# Designing a minibinder for a Leptospirillum DUF5069 domain-containing protein

The target is a DUF5069 domain-containing protein from Leptospirillum.

Target sequence: MAHDRSGGKVGTTEVPGAAPFRPRNGRLRAGGLPWLARMIDKGRAFRSGTLGDYAFPCSMDLDLLRYLGMEPEAFLALLDLCPQEQTLLETLGIESRPSSEKSLWAEVFEVRHARLLNELDKEEQDERIGNTK

Starting binder sequence: MSEEERRLEEVDEKLEKFAKENEGGEEAVYDVYSAVAETDSPRAFVKRVSGVDEEDAKEILKILMEHPEEVVRNQAEFFYRKVFGN

Predicted structure:
């Protein structure tokens, strides 16, 4: 009677997956913006049906999309038109935005989402030294 | 009062009632709500809520499925399905 317990705690659920999709880290910058690299990876995986257990759009994606001034569907359409990341960054106009504007947004974003970003950094570090479960 | 404010008040009232009626309910509501809002995978979600009673987590997620913000509703439904299979 494996699943009827009242009062049981939510535990880590083992979800084995083949060659699992893994997006780039949340603090990795593309065009000077955190999260954009991760959002690009998730968006492409969403379009190819390989997103697996990741969410798109999540709250962090929407925060970045609000800064970029676009809806999730528009971003996905742009990904389809720009298979190379550099072309995407140019089309988004990332390089034309003032560096101080991007830096301020990035600072606020990283403070707001620090808990998740730190967890993702730890996951990446653990995988590099072989501690990943 | 706007429609969105009215919907949020209803969700907040249900969350507050849950928190008062259940042992550890305030911590459970914080943990589940923040995990819905602040993670992008079931693995990260489960880590955040691993100490929360399973039945409590399910109930809080159901309340959040009525949230006025679409992303909160969608994330609550997504995590419920991925973690609990419904």

All structures and binding effects here are model predictions, and experiments might show something different.

## Trial 1: A44S

Following A44S, the complex shows greatly improved predicted binding. In the binder's third helix, Ala44 only grazes target Leu116, while serine also brushes target Leu120 and Glu123. Nearby, binder Lys47 gains a salt bridge to Glu123. A small polar group may suit this partly charged surface and help the helix settle against it. A44S is carried forward, and this variant becomes the parent for the next trial.

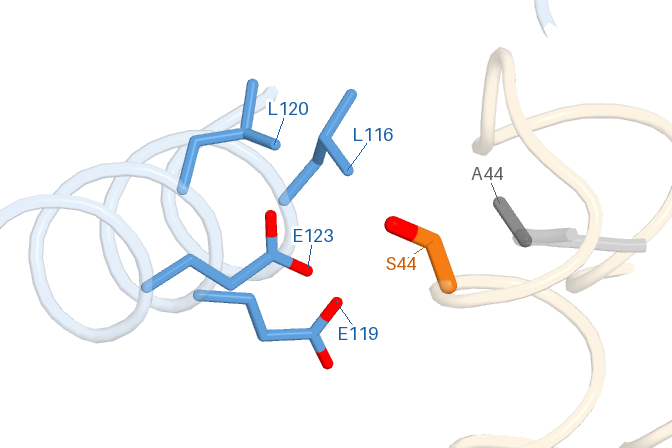
A44S near target Leu116, Glu119, Leu120 and Glu123, with the old side chain gray, the new one orange and target residues blue. Throughout, dashed lines are the polar contacts of just the one model drawn; the text follows the consensus of the predictions, so the two can differ.

## Trial 2: A37L and D53E

Two changes are made to the binder, A37L and D53E, and the predicted outcome is an improvement. Position 37, in the second helix, makes a backbone hydrogen bond to target Ser59 with either side chain. Binder position 53 lies in a loop and has no lasting target contact before or after. The contacts therefore explain neither the gain nor which change supplies it. Both join the parent.

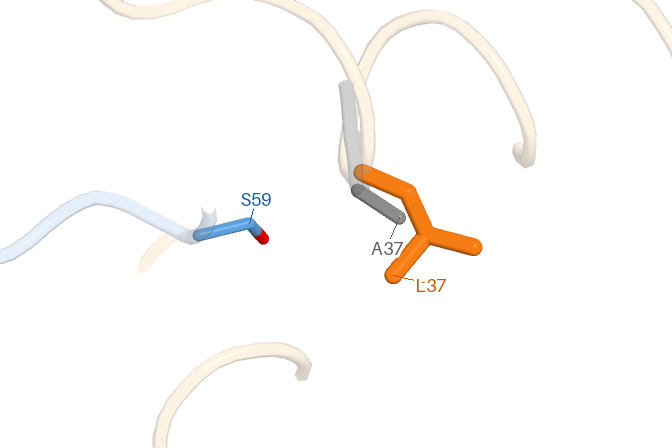
A37L beside target Ser59.

## Trial 3: R48S

If the binder takes on R48S, its engagement with the target is expected to be impaired. Arg48, in the third helix, lies against target Arg115 despite their like charges and forms a salt bridge with target Glu119. Serine keeps only a glancing contact with Arg115, probably being too short to do more. Binder Lys47 picks up Glu119 and binder Glu38 hydrogen-bonds to target His113, but binder Arg43 loses its bridge to target Glu127. The parent keeps Arg48.

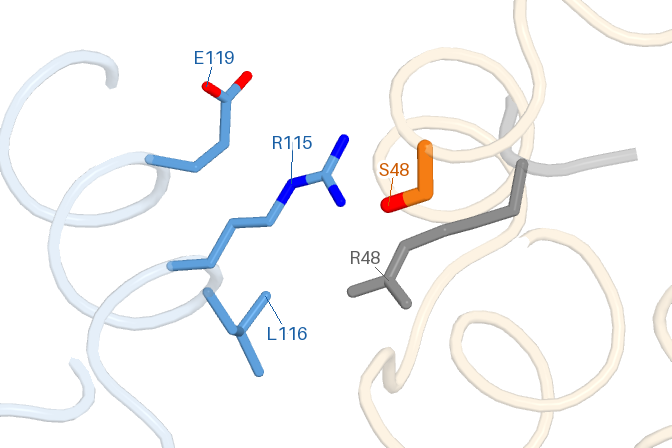
R48S with target Arg115, Leu116 and Glu119.

## Trial 4: L37F

Upon L37F, the complex is predicted to form much less readily. The backbone hydrogen bond to target Ser59 survives, yet binder Arg43 loses its salt bridge to target Glu127. The bulky ring may disturb how the binder sits, though the local contacts do not show it. Leu37 stays.

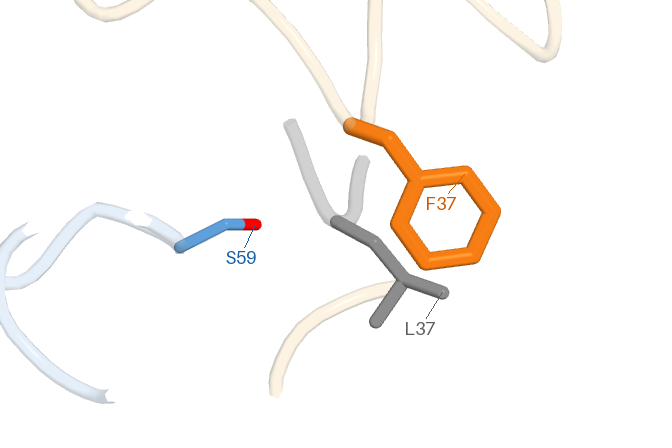
L37F beside target Ser59.

## Trial 5: R48K

The R48K variant, built from the parent, is predicted to be by far the weaker binder. It cannot be placed reliably on the target, so its contacts are unknown. Lysine retains the charge but lacks arginine's flat guanidinium group, which can stack against another arginine while pairing with a carboxylate. That may be what target Arg115 and Glu119 require, although it leaves unexplained why lysine fares worse than serine. The change is dropped.

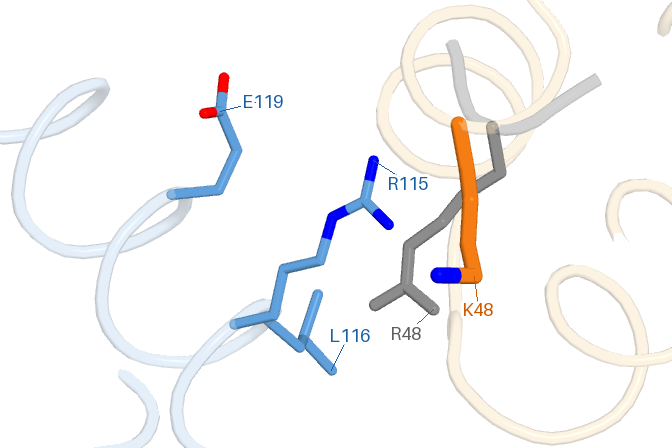
R48K with target Arg115, Leu116 and Glu119.

## Trial 6: D40L and R43I

Following D40L and R43I, computed binding is severely impaired. In the parent, Asp40 sits in the loop before the third helix, resting against target Trp35 and Cys58, bridging to target Arg38 and Lys42, and sharing a backbone hydrogen bond with target Ala55. Binder Arg43 pairs with target Glu123 and Glu127, despite the nearby positive charge of target Arg22.

Hydrophobic replacements can make none of these salt bridges, and the variant has no dependable binding geometry. The loss cannot be divided between the changes, and neither is kept.

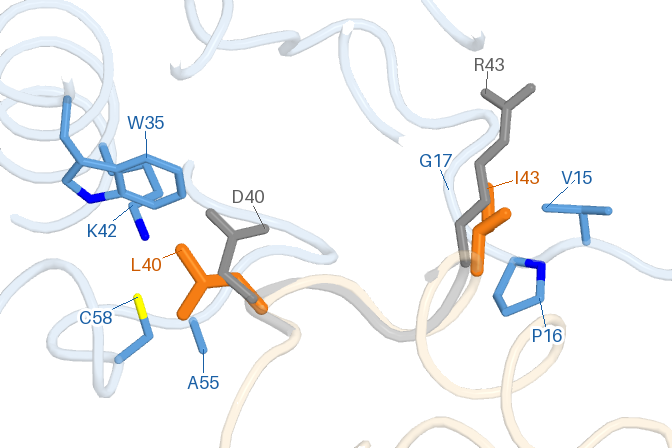
D40L and R43I, laid onto the parent's pose, near target Val15, Trp35, Lys42, Ala55 and Cys58.

## Trial 7: T39A and V71T

The binder receives T39A and V71T, and the predicted result is a steep decline. Its loop residue Thr39 lightly contacts target Cys58, Met60 and Leu116, while Val71, in the fifth helix, leans on target Leu62. The variant's placement is uncertain. A hydroxyl facing Leu62 could be costly, but so could trimming the loop side chain. The parent is unchanged.

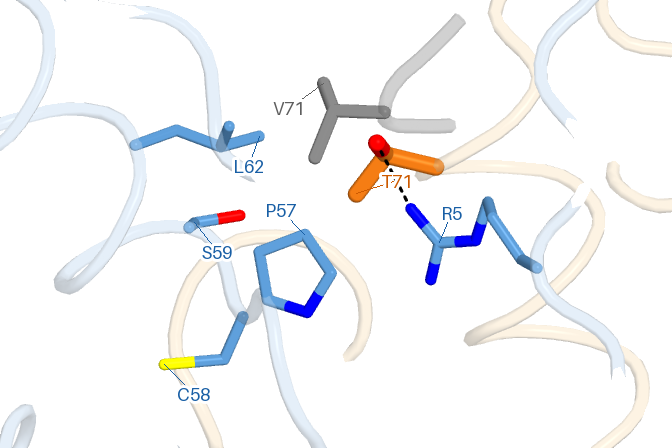
V71T with target Arg5, Pro57, Cys58, Ser59 and Leu62.

## Trial 8: L37T and E38Y

With L37T and E38Y, the binder's engagement is expected to be greatly impaired. Thr37 preserves the backbone bond to target Ser59. Binder Glu38 only skims target Met60, Arg115 and Leu116, whereas tyrosine lies against target His113. Farther away, binder Lys82 loses its hydrogen bond to the backbone of target Gly52. Removing an acid near Arg115 may hurt, as may putting a beta-branched residue in the helix. Both changes are discarded.

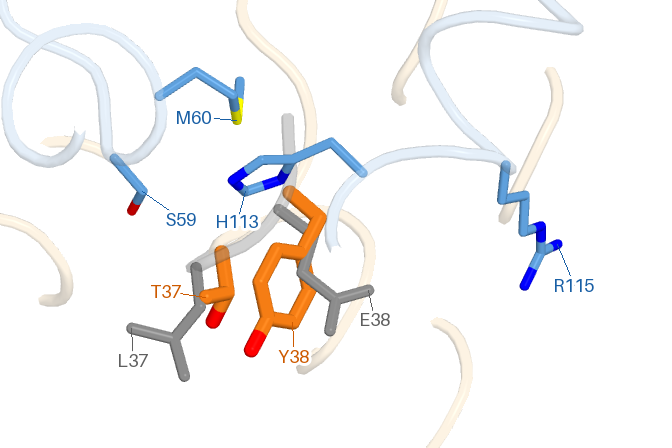
L37T and E38Y with target Ser59, Met60, His113 and Arg115.

## Trial 9: R43H

Upon R43H, the modelled complex forms far less readily. Arg43, in the third helix, forms salt bridges with target Glu123 and Glu127, and histidine manages only a hydrogen bond to Glu123. Shorter and mostly neutral, it seems a poor partner for this acidic patch. Arg43 is retained.

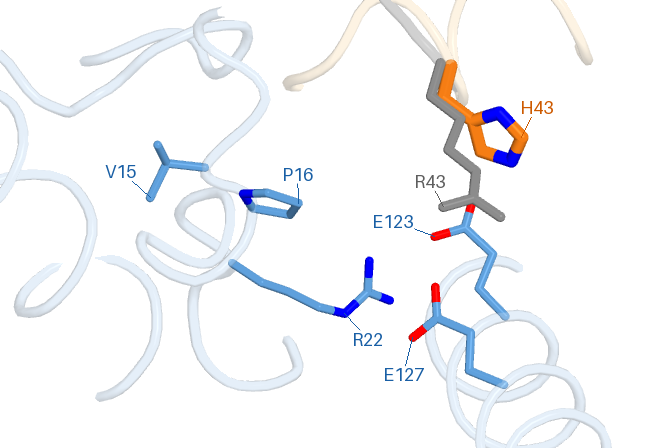
R43H with target Val15, Pro16, Arg22, Glu123 and Glu127.

## Trial 10: D40K

Built from the parent, the D40K variant is predicted to be much the weaker binder. It finds no well-defined position on the target. The change puts a positive charge where aspartate pairs with target Arg38 and Lys42, so repulsion is the likely cause. Asp40 stays.

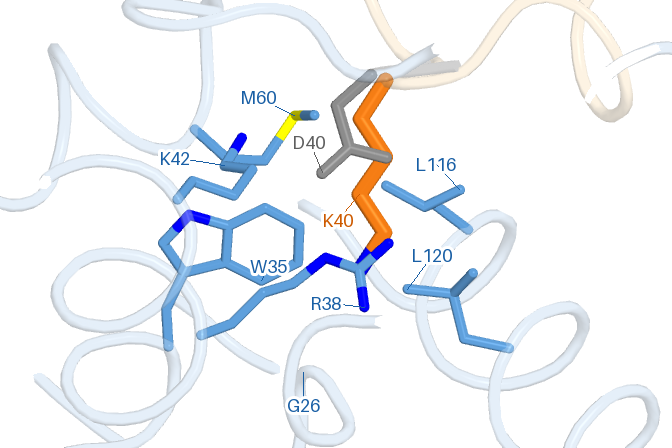
D40K, laid onto the parent's pose, with target Trp35, Arg38, Lys42, Met60, Leu116 and Leu120.

## Trial 11: F78Y

Following F78Y, the complex shows sharply reduced predicted binding. Phe78, in the fifth helix, rests against the target loop at Tyr54 and Ala55. Tyrosine adds only a hydroxyl, yet the binder can no longer be positioned with confidence. The ring's tip may have no room or polar partner for that group. The parent keeps Phe78.

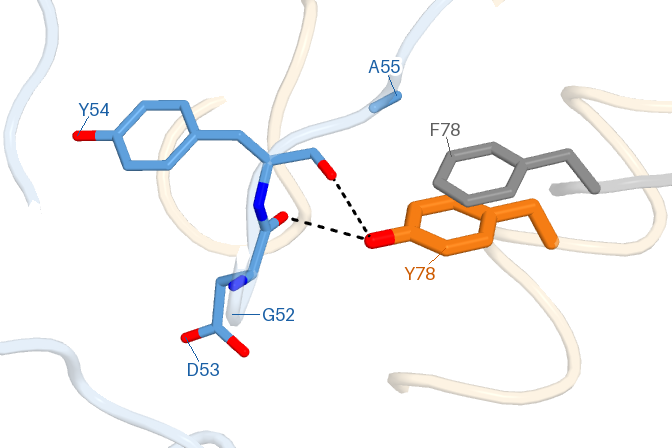
F78Y beside target Gly52, Asp53, Tyr54 and Ala55.

## Trial 12: R43Q

The change R43Q is made to the binder, and the computed outcome is a large decline. Glutamine contacts target Val15 in place of arginine's salt bridges to target Glu123 and Glu127. Together with the histidine result, this suggests that polarity is insufficient and that the position needs reach and positive charge. R43Q is not kept.

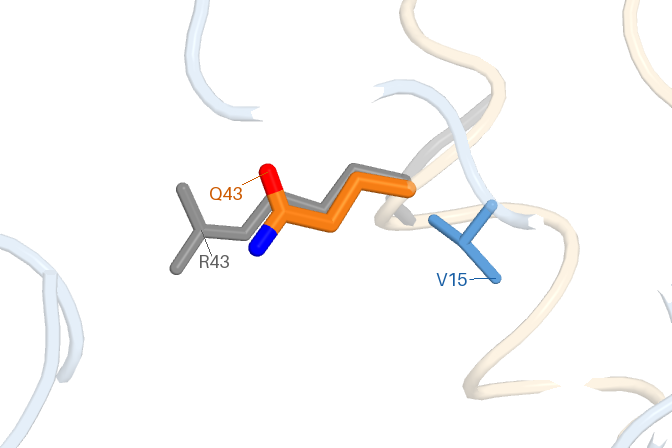
R43Q near target Val15, with the old binder laid onto the new pose.

## Trial 13: P42V

If the binder takes on P42V, its engagement is expected to be greatly enhanced. Pro42, early in the third helix, sits against target Asp53. Valine keeps that contact and adds a hydrogen bond between the two backbones. Proline has no amide hydrogen to donate, so the gain plausibly comes from freeing the main chain to bond. P42V becomes part of the parent.

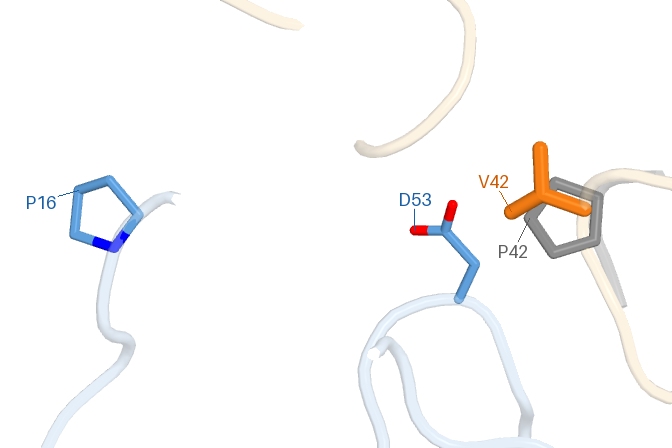
P42V with target Pro16 and Asp53.

## Trial 14: S44K and F78H

Upon S44K and F78H, the complex is predicted to form much less readily. Lys44 goes beyond serine's light contacts, lying against target Leu116 and bridging to target Glu123. However, binder Arg43 loses its close fit with Glu123 and its bridge to target Glu127. His78 only brushes the target loop from Gly52 to Ala55, where phenylalanine sits firmly, and binder Lys82 loses its bond to Gly52.

New contacts with target Lys9, Val10 and Val15 evidently do not compensate. Lys44 may compete with Arg43, or the smaller, polar ring may fit poorly. Neither change is kept.

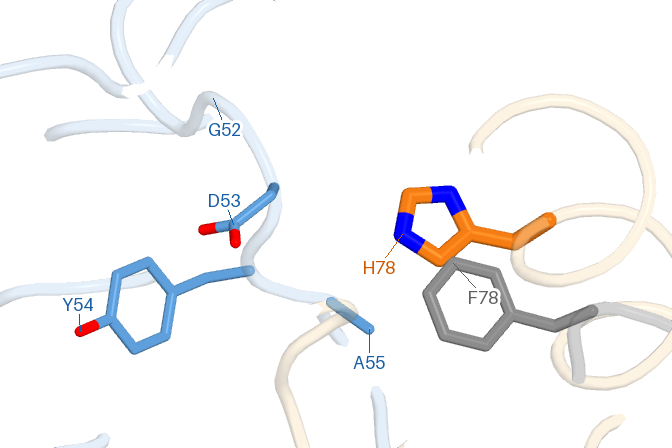
F78H beside target Gly52, Asp53, Tyr54 and Ala55.

## Trial 15: V42K and K82T

The variant with V42K and K82T is predicted to be neither stronger nor weaker than the parent. Binder Lys42 keeps valine's contact and backbone bond with target Asp53, supporting the idea that the main chain matters most here. In the fifth helix, Thr82 gives up lysine's salt bridge to Asp53 and hydrogen bond to target Gly52, leaving a faint contact with Asp53. Those interactions may be dispensable, or the new lysine may offset their loss. The parent stands.

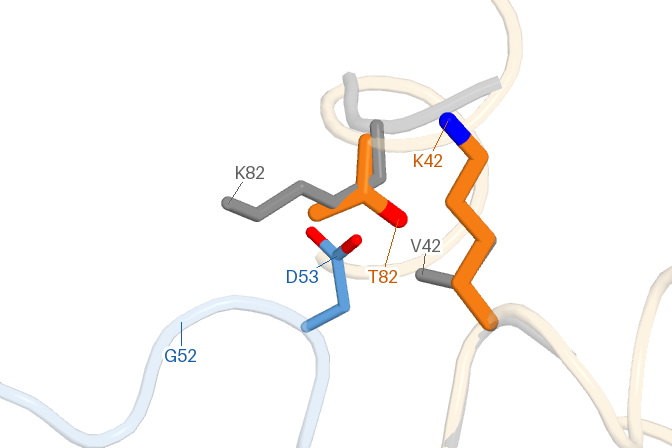
V42K and K82T with target Gly52 and Asp53.

## Trial 16: F78I and K82E

Following F78I and K82E, modelled binding is greatly impaired. Neither new side chain stays in contact with the target loop from Gly52 to Ala55. Isoleucine lacks the ring's broad face, and glutamate puts a negative charge where lysine pairs with target Asp53. Either could account for the loss, and both are set aside.

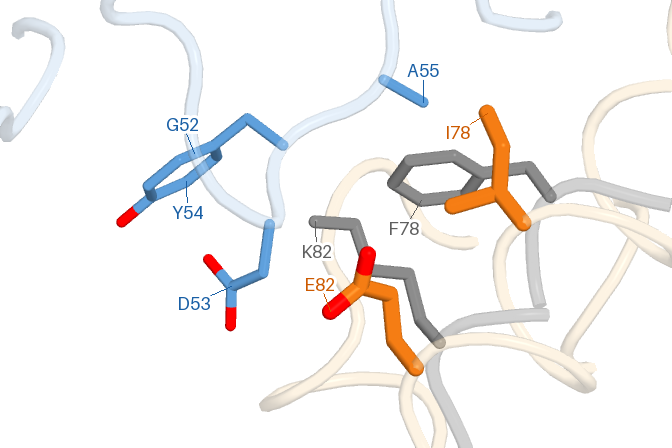
F78I and K82E near target Gly52, Asp53, Tyr54 and Ala55.

## Trial 17: F78D

The binder receives F78D, and the predicted outcome is a decline. Phenylalanine covers target Asp53, Tyr54 and Ala55, whereas aspartate makes no lasting contact. Losing that nonpolar cover probably explains the direction, but not why this drastic change costs less than tyrosine does. Phe78 stays.

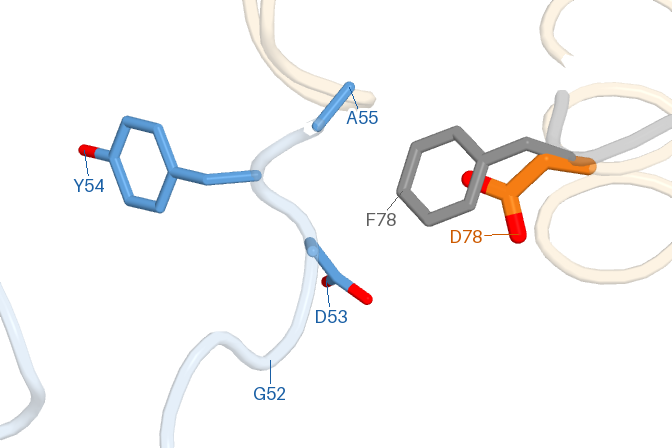
F78D near target Gly52, Asp53, Tyr54 and Ala55.

## Trial 18: D40E and F78H

If the binder takes on D40E and F78H, its engagement is expected to be impaired. Glu40 keeps aspartate's interactions, including the bridges to target Arg38 and Lys42, and also lies against Arg38 and target Tyr54. His78 trades phenylalanine's packing for a hydrogen bond to the backbone of target Asp53.

The binder shifts, gaining contacts with target Lys9 and Val10 while its Arg43 loses the close fit with target Glu123. The longer acid may drive that shift, but histidine could equally be responsible. Neither change is carried forward.

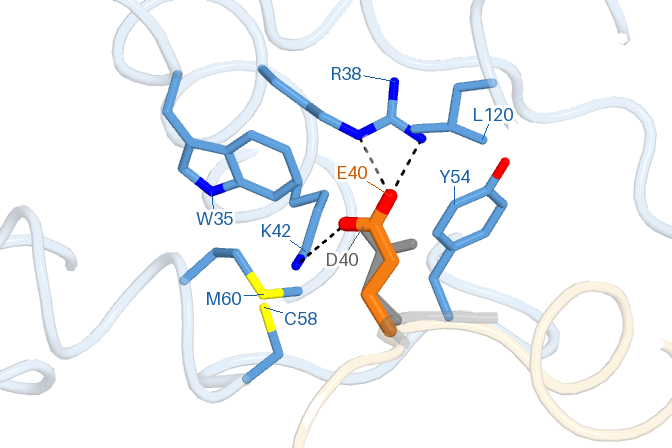
D40E with target Trp35, Arg38, Lys42, Tyr54 and Cys58, with the old binder laid onto the new pose.

## Trial 19: K47Q

Upon K47Q, the complex is predicted to form about as readily. Lys47, in the third helix, bridges to target Glu123, and glutamine has no persistent target contact. The bridge seems to contribute little, perhaps because binder Arg43 already engages that glutamate. The parent keeps Lys47.

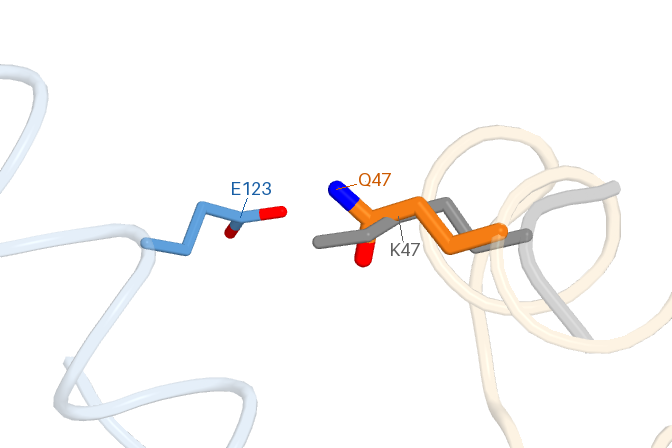
K47Q near target Glu123.

## The final design

The best design is the one from trial 13, carrying A37L, P42V, A44S and D53E. Its interface is modelled with confidence, and it is predicted to bind far better than the starting binder.

Final binder sequence: MSEEERRLEEVDEKLEKFAKENEGGEEAVYDVYSAVLETDSVRSFVKRVSGVEEEDAKEILKILMEHPEEVVRNQAEFFYRKVFGN

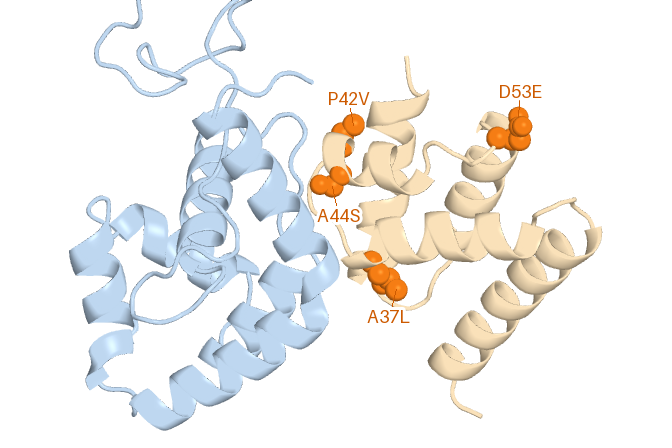
The final complex, with the target pale blue, the binder pale orange and side chains that differ from the start as orange spheres.

## What this target wants

The predictions favor a binder that matches the target's charged patches closely. Position 40 wants an acid facing target Arg38 and Lys42, with aspartate the best-supported choice. Arginine is favored at 43 for target Glu123 and Glu127, and at 48 for target Arg115 and Glu119. The bridge from binder Lys47 appears optional, and that from Lys82 may be too.

Along the target loop from Asp53 to Ala55, the predictions favor a free backbone amide at binder position 42 and phenylalanine at 78. Serine is preferred to alanine at 44. Leu37 and Val71 are reasonable to retain, although leucine's benefit and valine's importance are never isolated.

The predictions argue against a positive charge at binder position 40, proline at 42 and phenylalanine at 37. They also warn that conservative changes, such as lysine at 48 or tyrosine at 78, can cost more than drastic ones.